Q: The target is a hydrogenase maturation protease from Desulfovibrionales: MNDVRTIVLGIGNPLLQDDRAGLEVARRVFELGLSVDTQELYTVGFEVMDRLMSYDRAFIVDACRLGNKPGTVMEVRIEDIFSSKSLASSHAITLGATLKTAYQLFPDEMPGELRIFLIEVERIDEFTDIMSPCVDQAVQQAVDIISATISPVPVSHTGGKNLTAC

The starting design is a 74-residue minibinder: EFTLEEIIELLEKLLKKQGLSPEDTEIITEVFKQMMQEFEEKSESEEEDEEDSVSSDDAKDKIKDRLQEIVEEQ

The predicted pose of the binder on its target:
């Protein structure tokens, strides 16, 4: 009876420069006023599983340091996080393990659609809430992708939008 | 009802049935074990009188209940 129940879960450290990127995505999505839930998590554990249950669709956003160009936004699968020994962050490994376990144990309660975005950071070595410009731009890129997925055609009429402009 | 070791062994068997490699299974079970031990230590060593770790405790209980169901089905 309900529409697609959606959650955007942002993960990060709000006091560690670019490591706040995922939190900022969730905050900006919240500010858009879309019909979705948003949550911010500072740590990864069983709480992730509980936060996702009962939703039809979930977006998870986290920072990473995988050696790509800073400010790169990557969409990954659980298998990419979970099985990759090359991930730089231990909470990324914990996230992947938690998600895999949850889907194995509760396949009918976990979201049928799960999309995971990682944002390559530039700097995480200062105690500050100011992100690097390239990471700030990546945050907005992720917000745009997520919001477009949630509301693919939010126009009341076709003013100003180009279709298939390539 | 089940010890942490028994829960971990059950999870290992379930993951192997699902086709996970031994390496991936070990990663998951080690992370799971660490998370379970962290919650056990928290509830024993701290007297958190007003604590909102309810969602984490709920997930832990759900996992234990689900694993017990799987054992009983076998």
């Amino acid at each position: 009876m309900n529409d697609v129940r959606t959650i955007v879960l942002g993960i990060g450290n709000p006091l560690l420069q670019d490591d706040r990127a995922g939190l900022e995505v969730a905050r900006r999505v919240f500010e858009l006023g879309l019909s979705v839930d948003t949550q911010e998590l500072y740590t990864v554990g069983f709480e992730v599983m509980d936060r996702l249950m009962s939703y039809d669709r979930a977006f998870i956003v986290d920072a990473c340091r995988l050696g790509n160009k800073p400010g790169t936004v990557m969409e990954v699968r659980i298998e990419d996080i979970f099985s990759s020994k090359s991930l730089a962050s231990s909470h990324a490994i914990t996230l992947g393990a938690t998600l895999k376990t949850a889907y194995q144990l509760f396949p009918d309660e976990m979201p049928g659609e799960l999309r995971i975005f990682l944002i390559e950071v530039e700097r995480i070595d200062e105690f500050t809430d100011i992100m690097s410009p390239c990471v700030d731009q990546a945050v907005q890129q992720a917000v745009d992708i997520i919001s477009a997925t949630i509301s693919p055609v939010p126009v009341s009429h076709t003013g100003g939008k180009n279709l298939t402009a390539c | 009802e089940f010890t942490l070791e028994e829960i971990i062994e059950l999870l290992e068997k379930l993951l192997k049935k699902q086709g996970l490699s031994p390496e991936d299974t070990e990663i998951i079970t080690e992370v799971f074990k660490q998370m379970m031990q962290e919650f056990e230590e928290k509830s024993e060593s701290e007297e958190e009188d007003e604590e909102d770790s309810v969602s984490s405790d709920d997930a832990k209980d759900k996992i234990k209940d689900r694993l017990q169901e799987i054992v009983e089905e076998q």

Where do they meet?

A: The binder's three helices cover a largely helical target surface, where hydrophobic F46, M49, F82, A97, L105 and F106 lie among polar residues such as E47, D50 and Q104. All structures and binding effects here are model predictions, not measurements. Each step is compared with the reference, the best design so far.

Q: Is substituting V31L and L67Y into the starting binder predicted to be bad news?

A: Yes, bad news. V31 in helix 2 rests against target T94 and A97, and L67 in helix 3 against target L105. The larger replacements may crowd these spots, but the variant cannot be placed reliably.

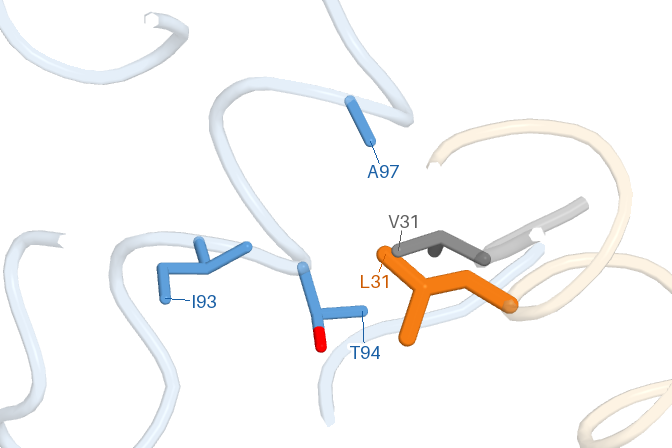
V31L near target I93, T94 and A97, with the old side chain gray, the new one orange and target residues blue. Dashes in these pictures mark polar contacts in a single prediction; the text goes by what most predictions agree on, which may be fewer bonds.

Q: Does the F32H, R66H variant retain less predicted affinity than the reference?

A: Yes, far less. F32 in helix 2 meets target F46 and T101, while R66 in helix 3 lies along target L105 and F106, hydrogen-bonding to the L105 backbone. Histidine is less hydrophobic than phenylalanine and shorter than arginine, so either could suffer, though the new pose is uncertain.

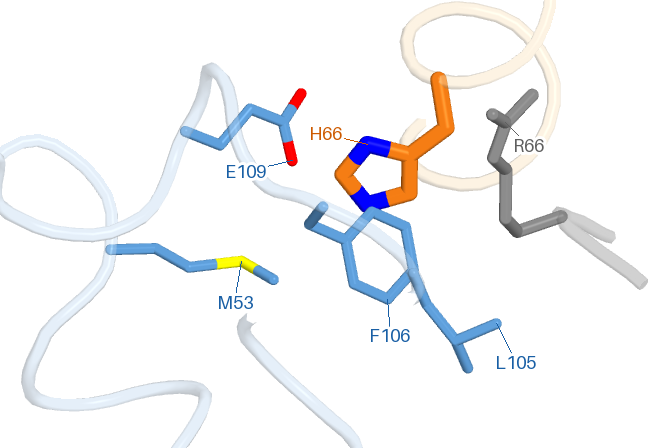
R66H, overlaid on the earlier pose, near target L105 and F106.

Q: Do M35K and S55R tighten or loosen the modelled complex?

A: They loosen it, leaving no dependable pose. M35 in helix 2 contacts target G45, F46 and T94, where burying lysine's charge could be costly. S55 in helix 3 only grazes target D50 and R51.

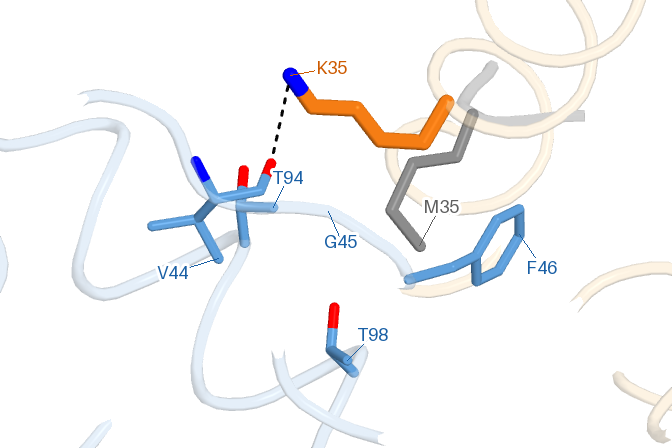
M35K near target G45, F46 and T94.

Q: Do I27Y and I63Y make a better predicted binder?

A: No, a worse one. I27 in helix 2 touches target F82 and K85, and I63 in helix 3 nestles among target F46, M49 and L105. Tyrosine's ring and hydroxyl may fit poorly there, but its contacts are unresolved.

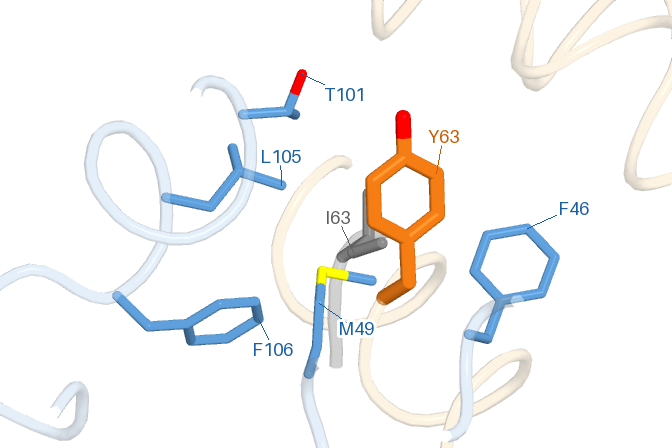
I63Y near target F46, M49 and L105.

Q: What happens to predicted binding with S56H and R66I?

A: It likely goes down. S56 in helix 3 merely brushes target E47. Isoleucine's side chain cannot make R66's hydrogen bond to target L105, a plausible cost, although the binder's position is now unclear.

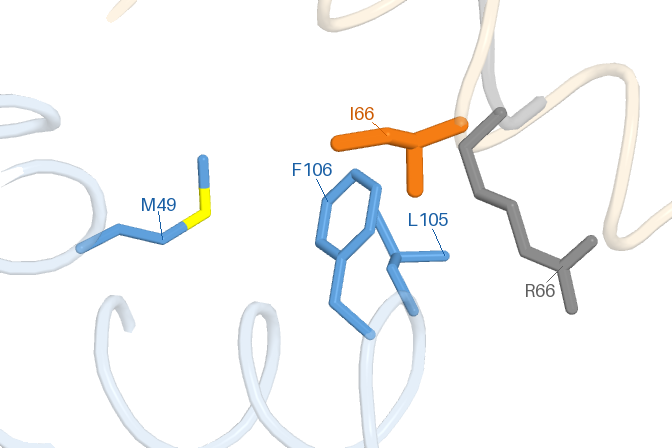
R66I, overlaid on the earlier pose, near target L105 and F106.

Q: Is the I28V, F39M variant predicted to be stronger or weaker?

A: Stronger, and it becomes the reference. In helix 2, the smaller V28 keeps target F82 and A97 but loses K100 in this model, while flexible M39 replaces a ring against target F46. These contacts don't explain the gain.

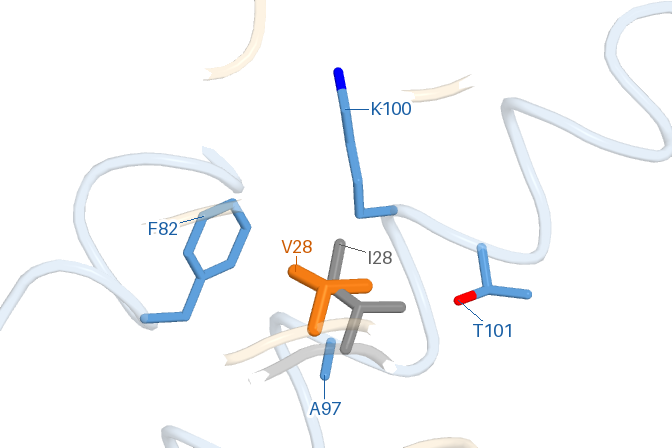
I28V near target F82, A97 and K100.

Q: Do the predictions make I27M and K62I bad news?

A: Yes, they do. M27 keeps target F82 and adds I93. In helix 3, however, K62 lies across target M53 and F106 and forms a salt bridge with E109, whereas I62 retains only F106. Losing that reach and charge may outweigh the addition.

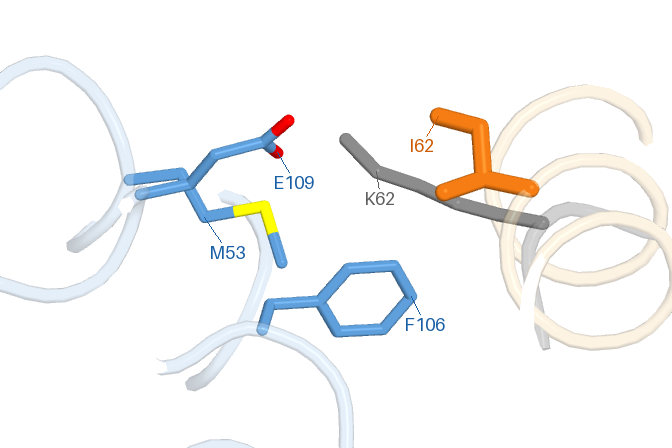
K62I near target M53, F106 and E109.

Q: Is less predicted affinity retained with L20M, D24N and R66A?

A: Yes, much less, with no trustworthy pose. L20, in a binder loop, contacts target F82 and K100, and D24 in helix 2 touches F82. Alanine strips away R66's long chain and hydrogen-bonding group, a likely contributor, though the three effects cannot be separated.

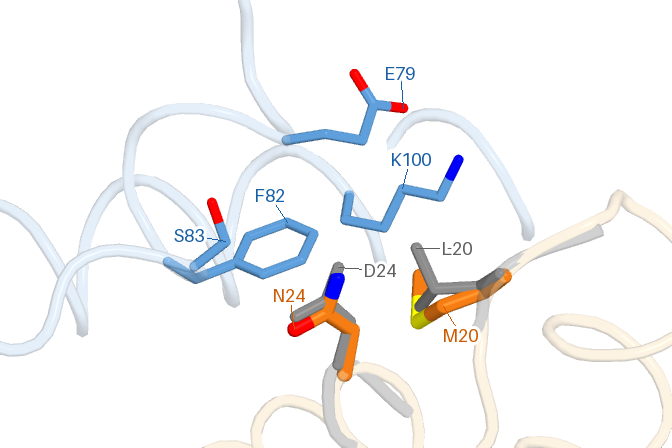
L20M and D24N, overlaid on the earlier pose, near target F82 and K100.

Q: In the model, do L11F and A59M tighten or loosen the complex?

A: They tighten it greatly, and both carry forward. F11 in helix 1 keeps target T101 and adds L105. M59 in helix 3 keeps target F46 and adds D50. Binder M35 trades target G45 for M49, while binder F32 and M36 leave target F46. The larger hydrophobic side chains probably fill spare room.

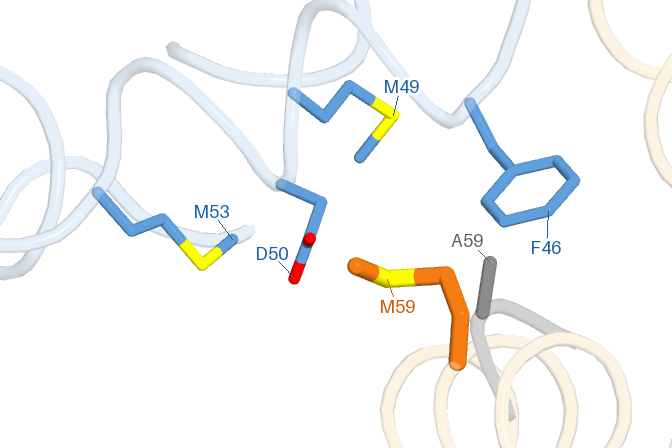
A59M near target F46, M49, D50 and M53.

Q: Should we expect a better binder from D24V, V28H and V31T?

A: No, a far worse one. In helix 2, V24 loses target F82 and T31 loses T94. H28 touches target F82, A97 and K100, as V28 now does, but polar groups at 28 and 31 probably suit A97's methyl poorly. Binder F11 and M35 also lose target L105 and M49, respectively.

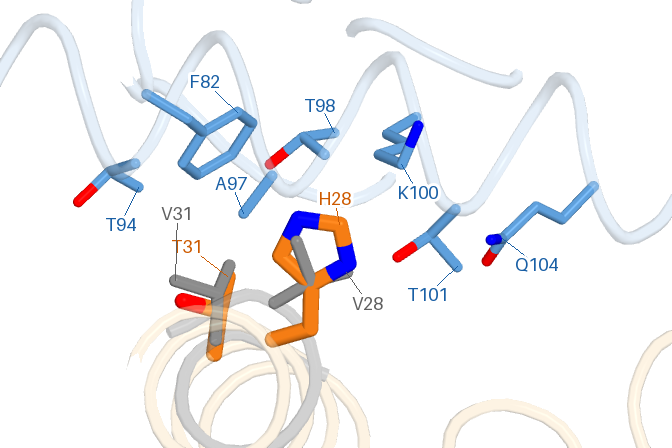
V28H and V31T near target F82, T94, A97 and K100.

Q: Where does predicted binding go with K62W and L67H?

A: Sharply down. Tryptophan cannot reproduce K62's salt bridge to target E109, and histidine is a polar substitute for L67 beside target L105. Both explanations are tentative, since no clear pose emerges.

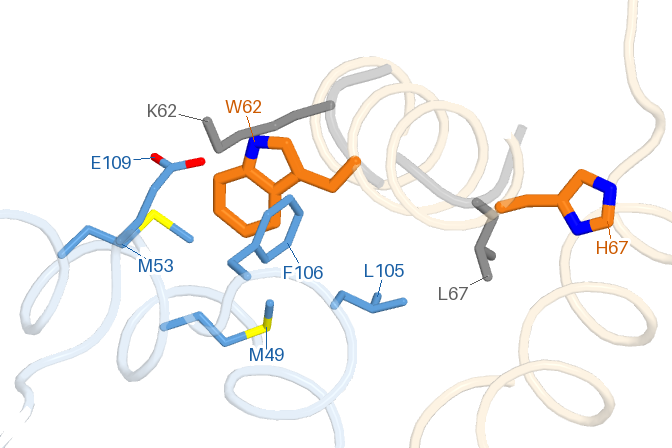
K62W and L67H, overlaid on the earlier pose, near target L105, F106 and E109.

Q: Do D24E and S55R give a stronger or weaker predicted binder?

A: A stronger one, the new reference. E24 keeps target F82. Where S55 has no stable contact, R55 forms a salt bridge with target D50, despite the like charge of target R51 nearby. Binder M59 gains target M49, and binder V31 loses target T94. The bridge may help, which suggests M35K was the liability in the earlier S55R pairing.

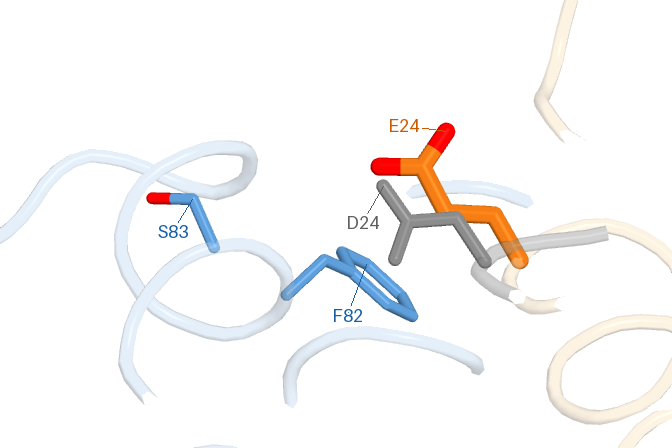
D24E near target F82 and S83.

Q: Are M39I and K42I bad news in the model?

A: Yes, very bad. Both helix 2 positions still touch target F46, but K42's salt bridge with target E47 disappears. Hydrophobic contact alone apparently cannot replace that pairing, though branched I39 may also fit less well.

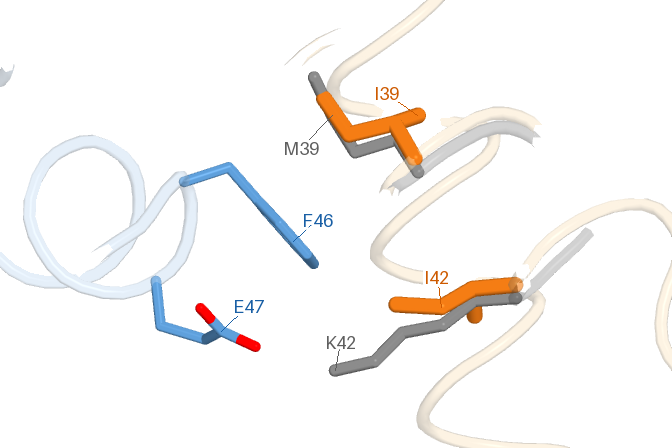
K42I and M39I near target F46 and E47.

Q: Does the L14V, K17H variant hold less predicted affinity?

A: Yes, less. In helix 1, L14 skims target Q104 and L105, while V14 settles against Q104. Neither residue at 17 engages the target steadily. Binder F11 loses target L105 and binder L15 loses target Q104, perhaps outweighing new contacts from binder V31, M35 and I70.

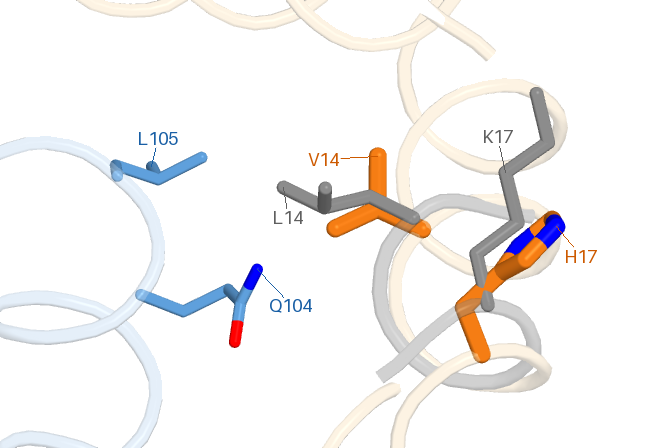
L14V and K17H near target Q104 and L105.

Q: Is the computed complex tighter or looser with F11V and M35S?

A: Far looser. V11 hardly reaches target T101 and L105, which F11 covers. S35 keeps target F46 but loses M49 and T101. Shrinking both side chains probably leaves gaps that new contacts along helix 2 cannot make up for.

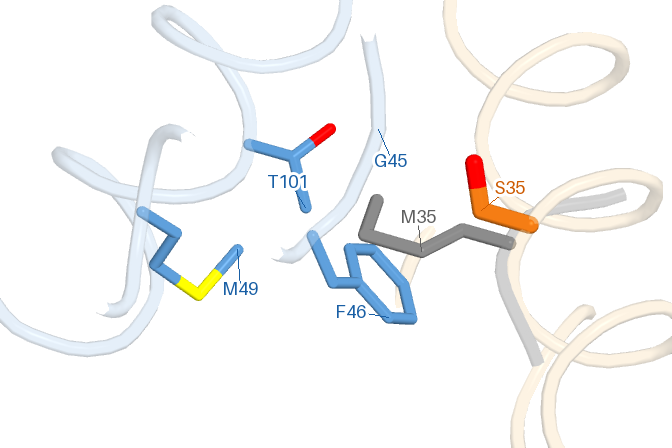
M35S near target F46, M49 and T101.

Q: Do L20I, E24A and K42H improve the predicted binder?

A: No, they worsen it. I20 preserves the loop's contact with target K100, but A24 loses target F82, and H42 loses target F46 and the E47 salt bridge. Both may simply be too short.

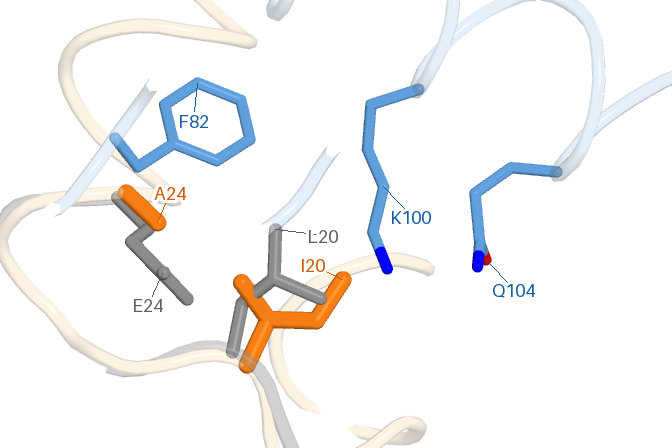
L20I and E24A near target F82 and K100.

Q: What do K17H, Q18N and S56A do to predicted binding?

A: It likely goes up, and all three join the reference. In helix 1, N18 hydrogen-bonds to target Q104, which Q18 only leans against, while H17 still has no stable contact. A56 touches target F46, as S56 now does, and binder R55 gains packing against target R51. The hydrogen bond and alanine's nonpolar methyl are plausible contributors.

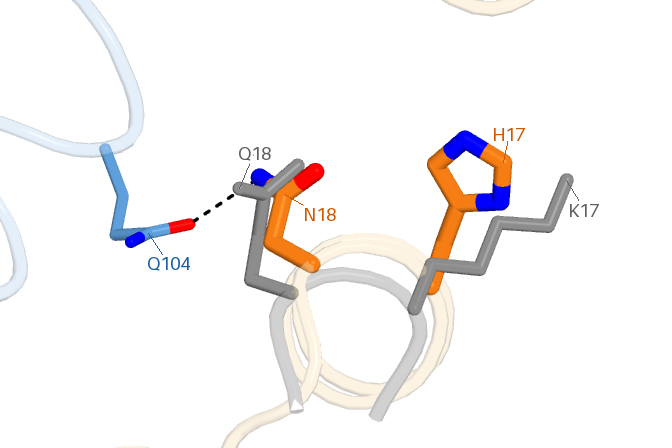
Q18N and K17H near target Q104.

Q: Which describes the E24K, F32Y variant in the model, stronger or weaker?

A: Much weaker, and the pose shifts. K24 moves from target F82 to I93. Y32 leaves target T101 for F46 and a hydrogen bond to T98. Binder L15, L20 and I27 lose target Q104, K100 and I93, respectively, although other contacts form. The charge reversal or the added hydroxyl may push the binder into a poorer fit.

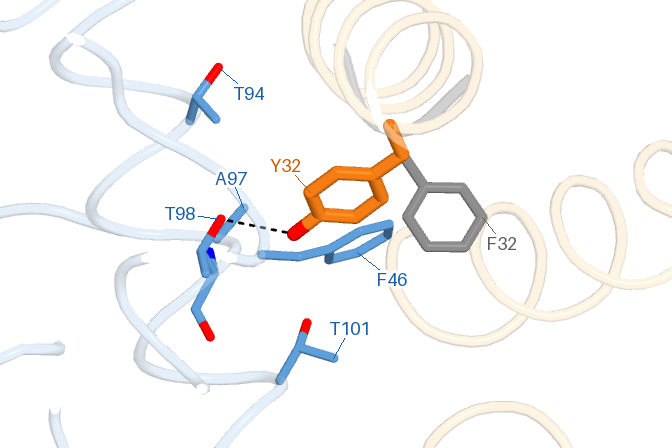
F32Y, with the old binder overlaid on the new pose, near target F46, T98 and T101.

Q: Which design comes out best?

A: The one carrying L11F, K17H, Q18N, D24E, I28V, F39M, S55R, S56A and A59M: EFTLEEIIELFEKLLKHNGLSPEETEIVTEVFKQMMQEMEEKSESEEEDEEDSVRADDMKDKIKDRLQEIVEEQ

It is predicted to bind far better than the start, with a confidently modelled interface.

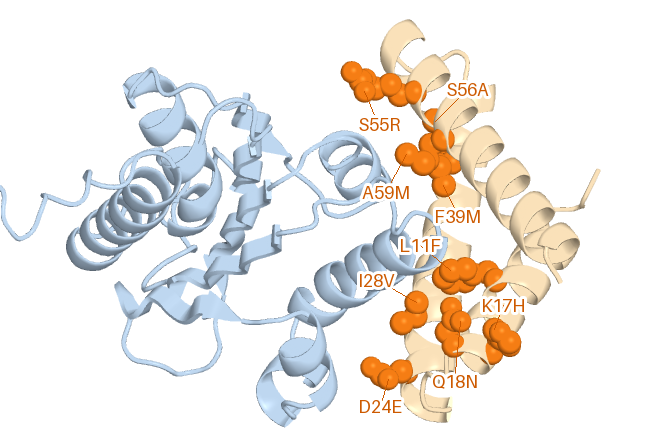
The final complex, with the target pale blue, the binder pale orange and side chains changed from the start as orange spheres.

Q: What does this target want from a binder?

A: Every step combines substitutions, so individual preferences are inferred. The predictions favor a hydrophobic center: methionines at binder 35, 39 and 59 around target F46, and binder F11, I63 and L67 against target L105. Binder F32 covers target T101, while compact V28 and V31 suit target A97.

Around that center, they favor long charged side chains and hydrogen bonds. Binder K42, R55 and K62 pair with target E47, D50 and E109, respectively. Binder R66 reaches the target's L105 backbone, binder N18 bonds to target Q104, and binder E24 rests against target F82.

They disfavor shrinking binder F11 and M35, putting polar groups at 28, 31, 32 or 35, introducing tyrosine at 27, 63 or 67, and replacing K42, K62 or R66 with side chains that cannot keep their salt bridges or hydrogen bond.